The starting design is a 64-residue helical minibinder that lays its first helix across the target, a four-helix bundle protein from the Patescibacteria group.

Target sequence: MRTFRFLELPVYKDGKSFYRKCLFLTKNLNKQYWELGDQLRRAALSVCLNIAEGSAKYSDKDFKRFLENSLGSINEAIACLDIAYDNSLIKKATYEDLKVLAESITKQLEGLAKKLRSS

Starting binder: SDERRRELRWAEFLLISALLGLEVSVEYLAETDDGDGAEAASRRIADHREEIADILARIRRVLQ

In silico complex, binder last:
């Protein structure tokens, strides 16, 4: 088994892209929204970190649990983005693009978790 | 061998992730206006998805 095989996972690569976009859009937020930006960045990073940690588990059950944690993190990130959009902190086009990427990540995580459940 | 089988199972895992990501991209492009650029992009993605699906099917036959 190759060391750090999670680096090859398309969903991990997409997670990094999602994190990078969240990092970029939050760096110019007004100071009164500092906590929202910080929460979004932490949730987006957790998407990636849960995939990486789960891939190191010896059992499919444990791996699946971390993929489910990553699903929770993507939902948390979307909630932060929805609040940011409602407060006019991000443009509609930016919000929609991130939602499409988050939907892709979600579908991938669900499919992988389903594969592990049937094992 | 066990190592070969584990490598094939990991490859299957990677291809599932890739395939599902591409399916969302195809769905997104189908929901946009049918401009020439969107149609060309959708066709390239659909071709790539078919290639991945074919490889996945071959891996699954070996793992049977």
């Amino acid at each position: 088994m190759r060391t750090f095989r999670f680096l090859e996972l398309p969903v991990y690569k997409d997670g990094k892209s999602f994190y990078r976009k969240c990092l970029f859009l939050t760096k110019n937020l007004n100071k009164q929204y500092w906590e929202l930006g910080d929460q979004l960045r932490r949730a987006a990073l957790s998407v990636c970190l849960n995939i990486a940690e789960g891939s190191a588990k010896y059992s499919d059950k444990d791996f699946k649990r971390f993929l489910e944690n990553s699903l929770g993190s993507i939902n948390e990130a979307i909630a932060c983005l929805d609040i940011a959009y409602d407060n006019s902190l991000i443009k509609k086009a930016t919000y929609e693009d991130l939602k499409v990427l988050a939907e892709s990540i979600t579908k991938q995580l669900e499919g992988l978790a389903k594969k592990l459940r049937s094992s | 061998s066990d190592e070969r089988r584990r490598e094939l199972r990991w490859a299957e895992f990677l291809l599932i992730s890739a395939l599902l990501g591409l399916e969302v991209s195809v769905e997104y492009l189908a929901e946009t206006d049918d401009g020439d650029g969107a149609e060309a992009a959708s066709r390239r993605i659909a071709d790539h998805r078919e290639e991945i699906a074919d490889i996945l099917a071959r891996i699954r036959r070996v793992l049977q």

At the centre of the interface, binder Ser17 hydrogen-bonds to the target, flanked by the nonpolar side chains of binder Trp10, Phe13, Leu14, Ile16 and Leu20. Further along, binder Val24 and Tyr28 extend the contact. Binder Arg9 and Glu12 form salt bridges with target Asp60 and Lys115, respectively.

Every structure and binding outcome here is a computer prediction, not a measurement. Each step alters the incumbent, the best design so far, and is judged against it.

## Step 1: F13M+E27R

Problem: Binder Phe13 rests against target Leu9, Phe63, Leu112 and Leu116, while binder Glu27 lies near the similarly charged target Glu103. After F13M+E27R, is the binder predicted to attach better?

Solution: Yes, it is, and this variant becomes the incumbent. Met13 trades target Leu9 for Lys115 and keeps the other contacts, while Arg27 forms a salt bridge with target Glu103. Relief of charge repulsion and a more flexible nonpolar side chain may each help, but their effects cannot be separated here.

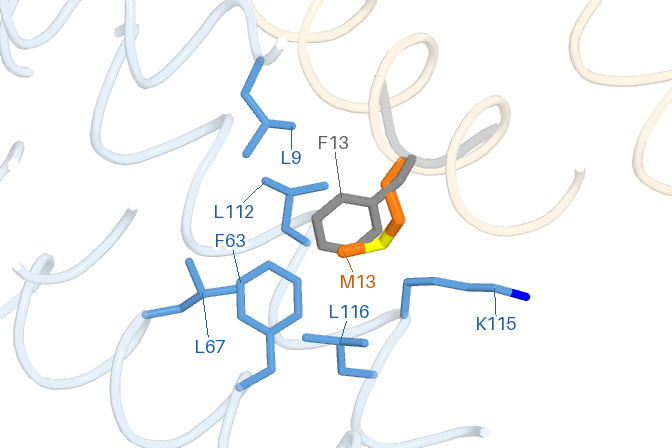
F13M, with the old side chain in gray and the new in orange, among target Leu9, Phe63, Leu67, Leu112, Lys115 and Leu116 in blue. The close-ups each come from a single predicted structure, whose polar contacts are dashed; the text follows the consensus of the predictions, so the two can differ.

## Step 2: S17F

Problem: Binder Ser17 touches target Pro10 and Leu112 and hydrogen-bonds to the target's Gln108 and Val11 backbone. Is the S17F variant expected to bind worse?

Solution: Yes, far worse, and the binder can no longer be placed reliably. Phenylalanine's side chain cannot make those hydrogen bonds, and its ring probably does not fit.

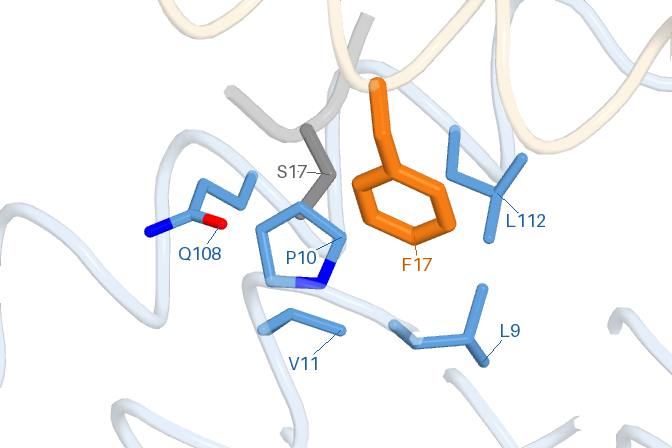
S17F beside target Leu9, Pro10, Val11, Gln108 and Leu112.

## Step 3: V26A

Problem: Binder Val26 has no consistent contact with the target. Does V26A reduce affinity?

Solution: No, predicted affinity seems steady, and the incumbent stays. Alanine also remains clear of the target, so this position probably contributes little to the interface.

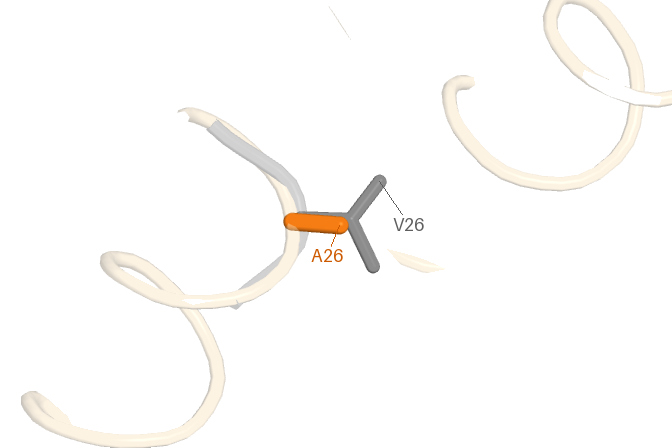
V26A, with no target residue near enough to draw.

## Step 4: M13W

Problem: Binder Met13 nestles among target Phe63, Leu112, Lys115 and Leu116. Which label fits M13W: beneficial, detrimental or neutral?

Solution: Detrimental, with a large predicted loss. Tryptophan keeps the nonpolar partners but loses target Lys115. Elsewhere, binder Trp10 parts from target Phe63, binder Ser17 from target Leu112, and binder Arg60 nears the like charge of target Lys115. The bulky indole plausibly shifts its neighbours, at a cost that a regained salt bridge from binder Arg9 to target Asp60 does not repay.

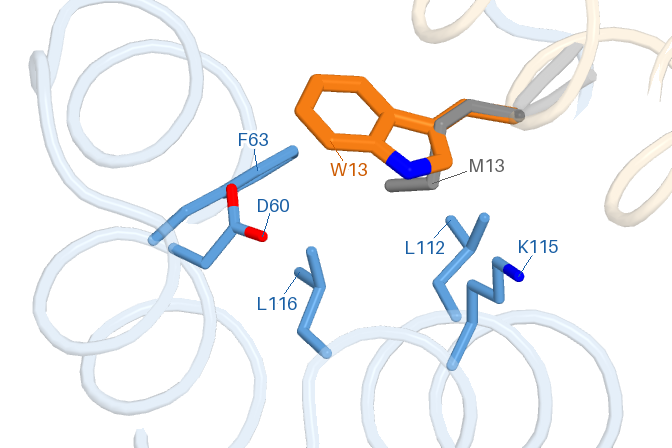
M13W among target Asp60, Phe63, Leu112, Lys115 and Leu116.

## Step 5: R27H

Problem: Binder Arg27 pairs with target Glu103. Is the R27H variant predicted to be the better binder?

Solution: No, it is predicted comparable, and Arg27 stays. Histidine finds no lasting partner on the target, which suggests that the salt bridge itself is worth little.

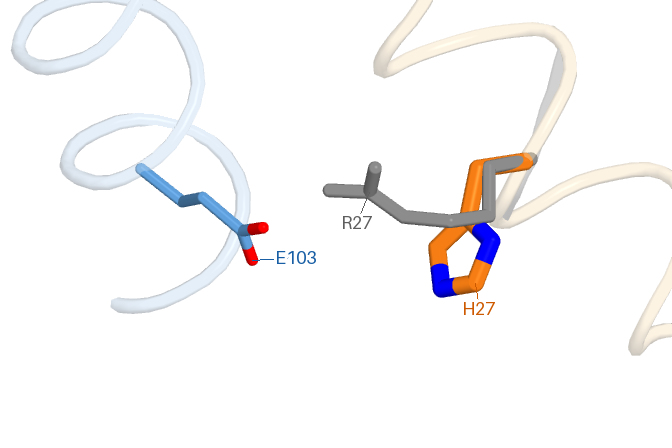
R27H near target Glu103.

## Step 6: V62A

Problem: Binder Val62, on the second helix, lies outside the interface. Can you say whether V62A makes the binder attach better?

Solution: No, modelled attachment is about as before, so valine is kept. Alanine does not engage the target either, which likely explains the indifference.

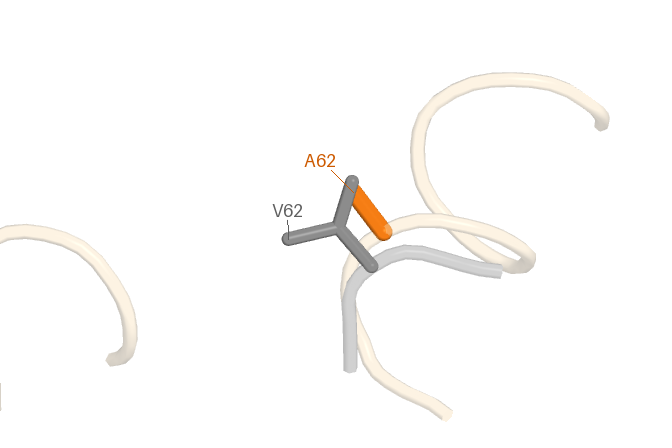
V62A, with no target residue within drawing range.

## Step 7: M13L

Problem: Binder Met13 contacts target Phe63, Leu112, Lys115 and Leu116. Is the M13L variant going to bind worse?

Solution: No, it is expected to bind about equally, and Met13 remains. Leucine loses target Phe63 but holds the rest. This patch seems to accept a medium-sized nonpolar side chain much more readily than tryptophan.

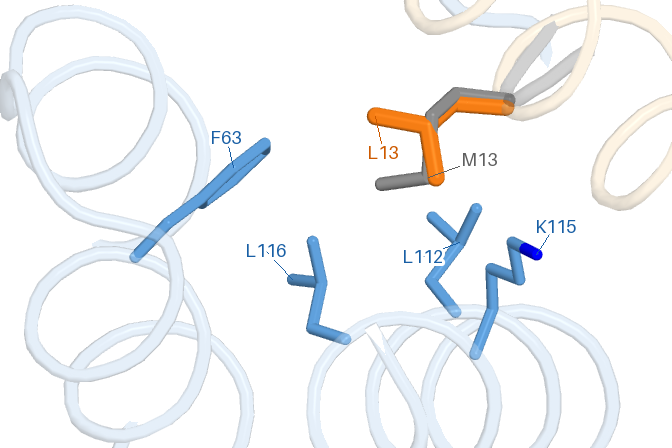
M13L against target Phe63, Leu112, Lys115 and Leu116.

## Step 8: S17L

Problem: Binder Ser17 sits against target Pro10 and Leu112, hydrogen-bonded to target Val11 and Gln108. Does S17L reduce affinity?

Solution: Yes, predicted affinity falls sharply, and no trustworthy arrangement of the complex emerges. Like phenylalanine, leucine adds bulk and removes the hydroxyl, so the trouble is probably not peculiar to a ring.

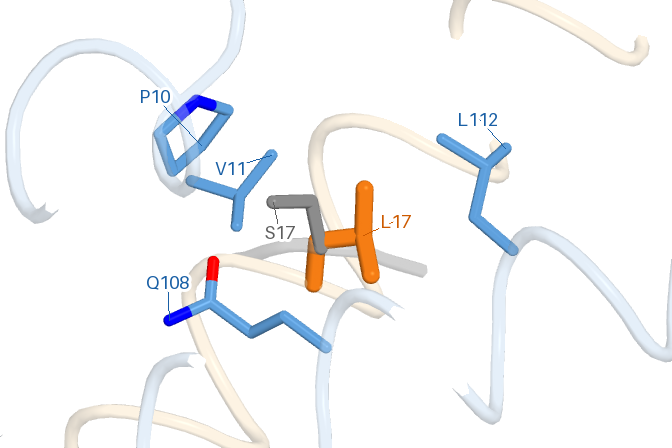
S17L beside target Pro10, Val11, Gln108 and Leu112.

## Step 9: R9Y

Problem: In the incumbent, binder Arg9 has no stable partner on the target. Would you label R9Y beneficial, detrimental or neutral?

Solution: Detrimental, by prediction. Tyrosine hydrogen-bonds to target Asp60 and leans on it and target Leu116. Other contacts appear too, but binder Ser17 loses touch with target Leu112. Gains at the edge may come at the expense of fit at the centre.

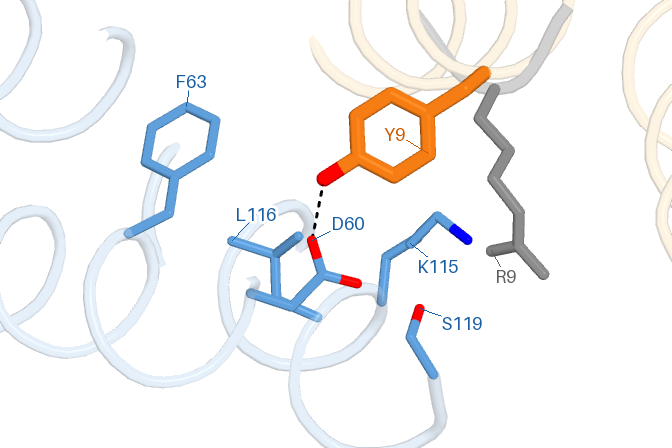
R9Y near target Asp60, Phe63, Lys115, Leu116 and Ser119.

## Step 10: L14F

Problem: Binder Leu14 lies against target Glu8 and Leu9. Is the L14F variant predicted to be the better binder?

Solution: No, it is predicted worse. The ring meets target Glu8 and Pro10, while binder Trp10, Met13 and Ser17 lose target Phe63, Leu116 and Leu112, respectively. The larger side chain may prop the helix away from the surface.

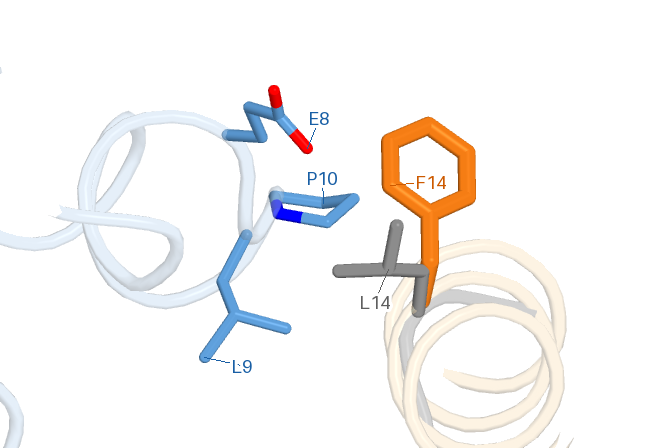
L14F against target Glu8, Leu9 and Pro10.

## Step 11: I16V

Problem: Binder Ile16 covers target Gly111, Leu112 and Lys115. After I16V, does the binder attach better than before?

Solution: No, computed attachment is much the same, and Ile16 stays. Valine reaches only target Leu112, while binder Ala18 picks up target Pro10. Isoleucine's extra carbon appears dispensable.

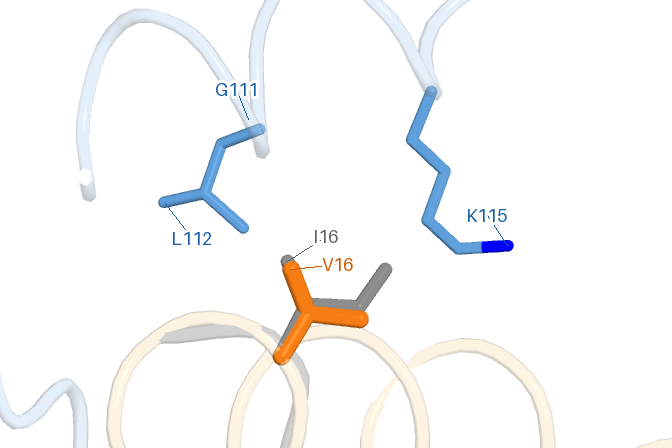
I16V beside target Gly111, Leu112 and Lys115.

## Step 12: S17Q

Problem: Binder Ser17 hydrogen-bonds to the target's Val11 backbone and Gln108. Is the S17Q variant expected to bind worse?

Solution: Yes, far worse, with the binder's position left uncertain. Glutamine can form hydrogen bonds, yet it fares like leucine and phenylalanine. All are larger than serine, so lack of room is the likeliest shared cause.

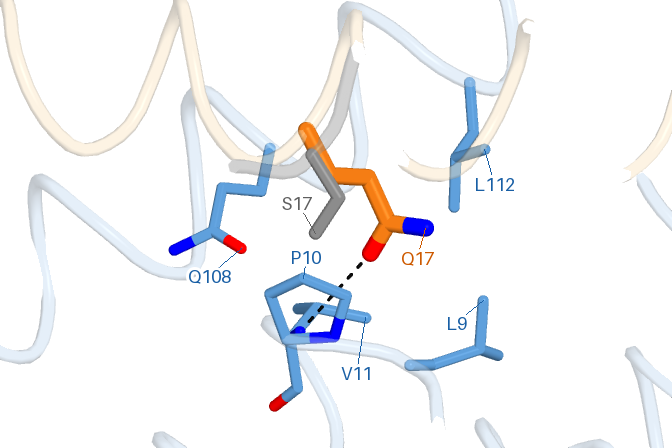
S17Q among target Leu9, Pro10, Val11, Gln108 and Leu112.

## Step 13: R27G

Problem: Binder Arg27 makes a salt bridge with target Glu103. Does R27G reduce affinity?

Solution: Yes, modelled affinity decreases. Gly27 has no hold on the target, though binder Arg9 pairs again with target Asp60. Since histidine gives up the same bridge without penalty, the likelier cause is glycine's flexibility, which tends to destabilize a helix.

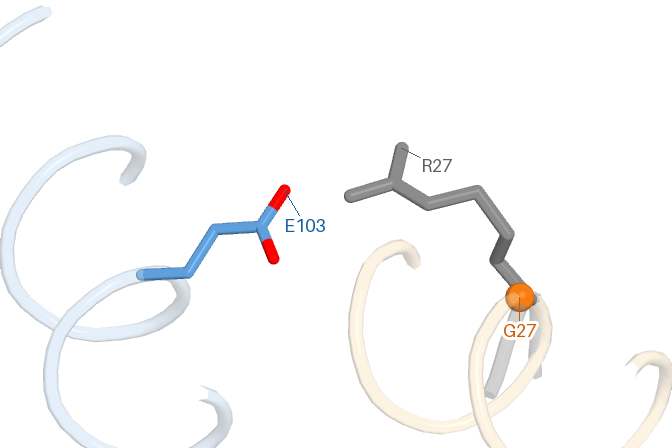
R27G near target Glu103.

## Step 14: E3D

Problem: Binder Glu3, near the start of the first helix, only grazes target Met1. Is E3D beneficial, detrimental or neutral?

Solution: Neutral in the prediction, leaving the incumbent in place. Aspartate loses that faint contact, and binder Glu7 gains a salt bridge with target Arg5. Shortening a peripheral side chain while keeping its charge probably changes little.

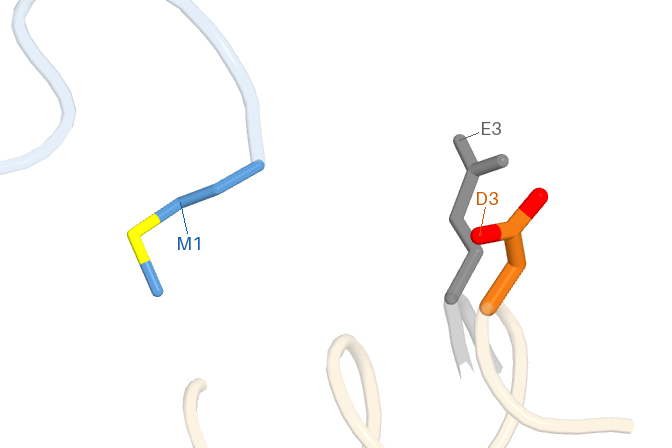
E3D near target Met1.

## Step 15: L20A

Problem: Binder Leu20 presses against target Lys107 and Gln108. Is the L20A variant predicted to be the better binder?

Solution: Yes, it is predicted better and becomes the incumbent. Alanine keeps both partners, and binder Val24 gains contact with target Glu103. A small, helix-favoring side chain may let the two proteins settle closer together.

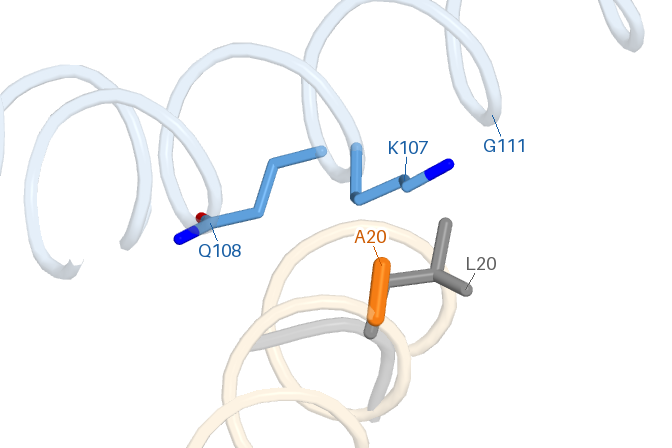
L20A against target Lys107, Gln108 and Gly111.

## Step 16: L19Q

Problem: Binder Leu19 makes no persistent contact with the target. Can you say whether the binder attaches better after L19Q?

Solution: Yes, it is predicted to attach better, and L19Q joins the incumbent. Gln19 also stays off the target, so its own contacts offer no explanation. Elsewhere, binder Ala18 meets target Pro10, and binder Arg44 forms a salt bridge with target Asp97 while nearing the like charge of target Lys21. The effect may be indirect, through how the binder's helices sit together.

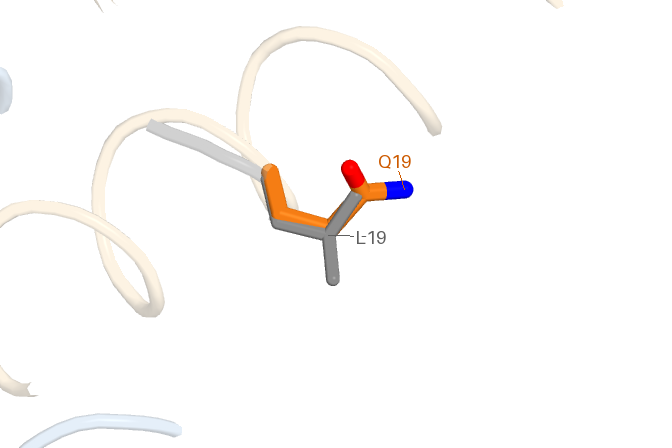
L19Q, with no target residue close enough to show.

## Step 17: E7A

Problem: Binder Glu7 just brushes target Arg2. Is the E7A variant going to bind worse?

Solution: Yes, it is predicted to bind far worse. Ala7 has no regular target contact. Binder Ala18 and Arg44 lose their newly gained contacts, although binder Tyr28 now hydrogen-bonds to target Glu103. Glutamate's faint contact hardly explains so large a loss; longer-range attraction to target Arg2 and Arg5 may help orient the binder.

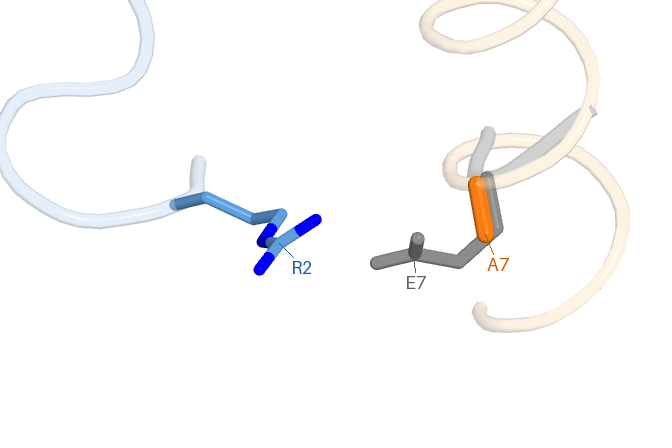
E7A near target Arg2.

## Step 18: E12N

Problem: Binder Glu12 lies along target Lys115 and forms a salt bridge with it. Does E12N reduce affinity?

Solution: No, computed affinity seems steady, and Glu12 is retained. Asparagine scarcely reaches the lysine, and binder Met13 loses target Phe63. This bridge seems expendable, perhaps because water competes for the charges.

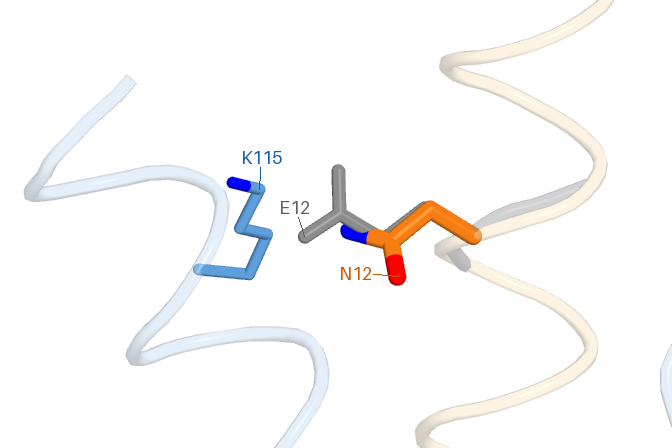
E12N beside target Lys115.

## The final design

The best design overall carries F13M+L19Q+L20A+E27R and is predicted to bind far better than the start, with a confidently modelled interface.

Final binder: SDERRRELRWAEMLLISAQAGLEVSVRYLAETDDGDGAEAASRRIADHREEIADILARIRRVLQ

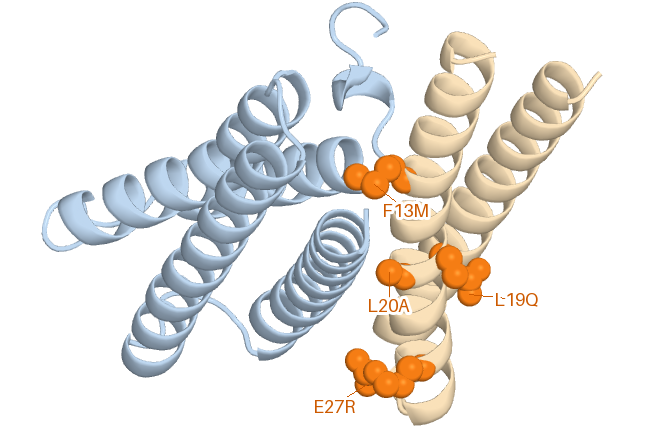
The final complex, with the target in pale blue, the binder in pale orange and the side chains that differ from the start as orange spheres.

So what does this target want from a binder? Above all, the predictions favor serine at binder position 17, small enough to sit by target Pro10 and Leu112 while hydrogen-bonding to target Val11 and Gln108. Around it they favor nonpolar side chains of moderate size: methionine or leucine at 13, leucine at 14, and isoleucine or valine at 16. At binder position 20, facing target Lys107 and Gln108, they prefer alanine to leucine. Binder Trp10, Val24 and Tyr28 complete the contact face, though no step tests them.

At the margins, the predictions favor glutamate over alanine at binder position 7, glutamine over leucine at 19, and arginine or histidine at 27. The salt bridges from binder positions 12 and 27 each appear optional, and positions 3, 26 and 62 tolerate the shorter side chains tried.

What the predictions discourage is glycine at binder position 27, tyrosine at 9 and, most consistently, extra bulk in the middle of the interface: tryptophan at 13, phenylalanine at 14, and every larger side chain tried at 17.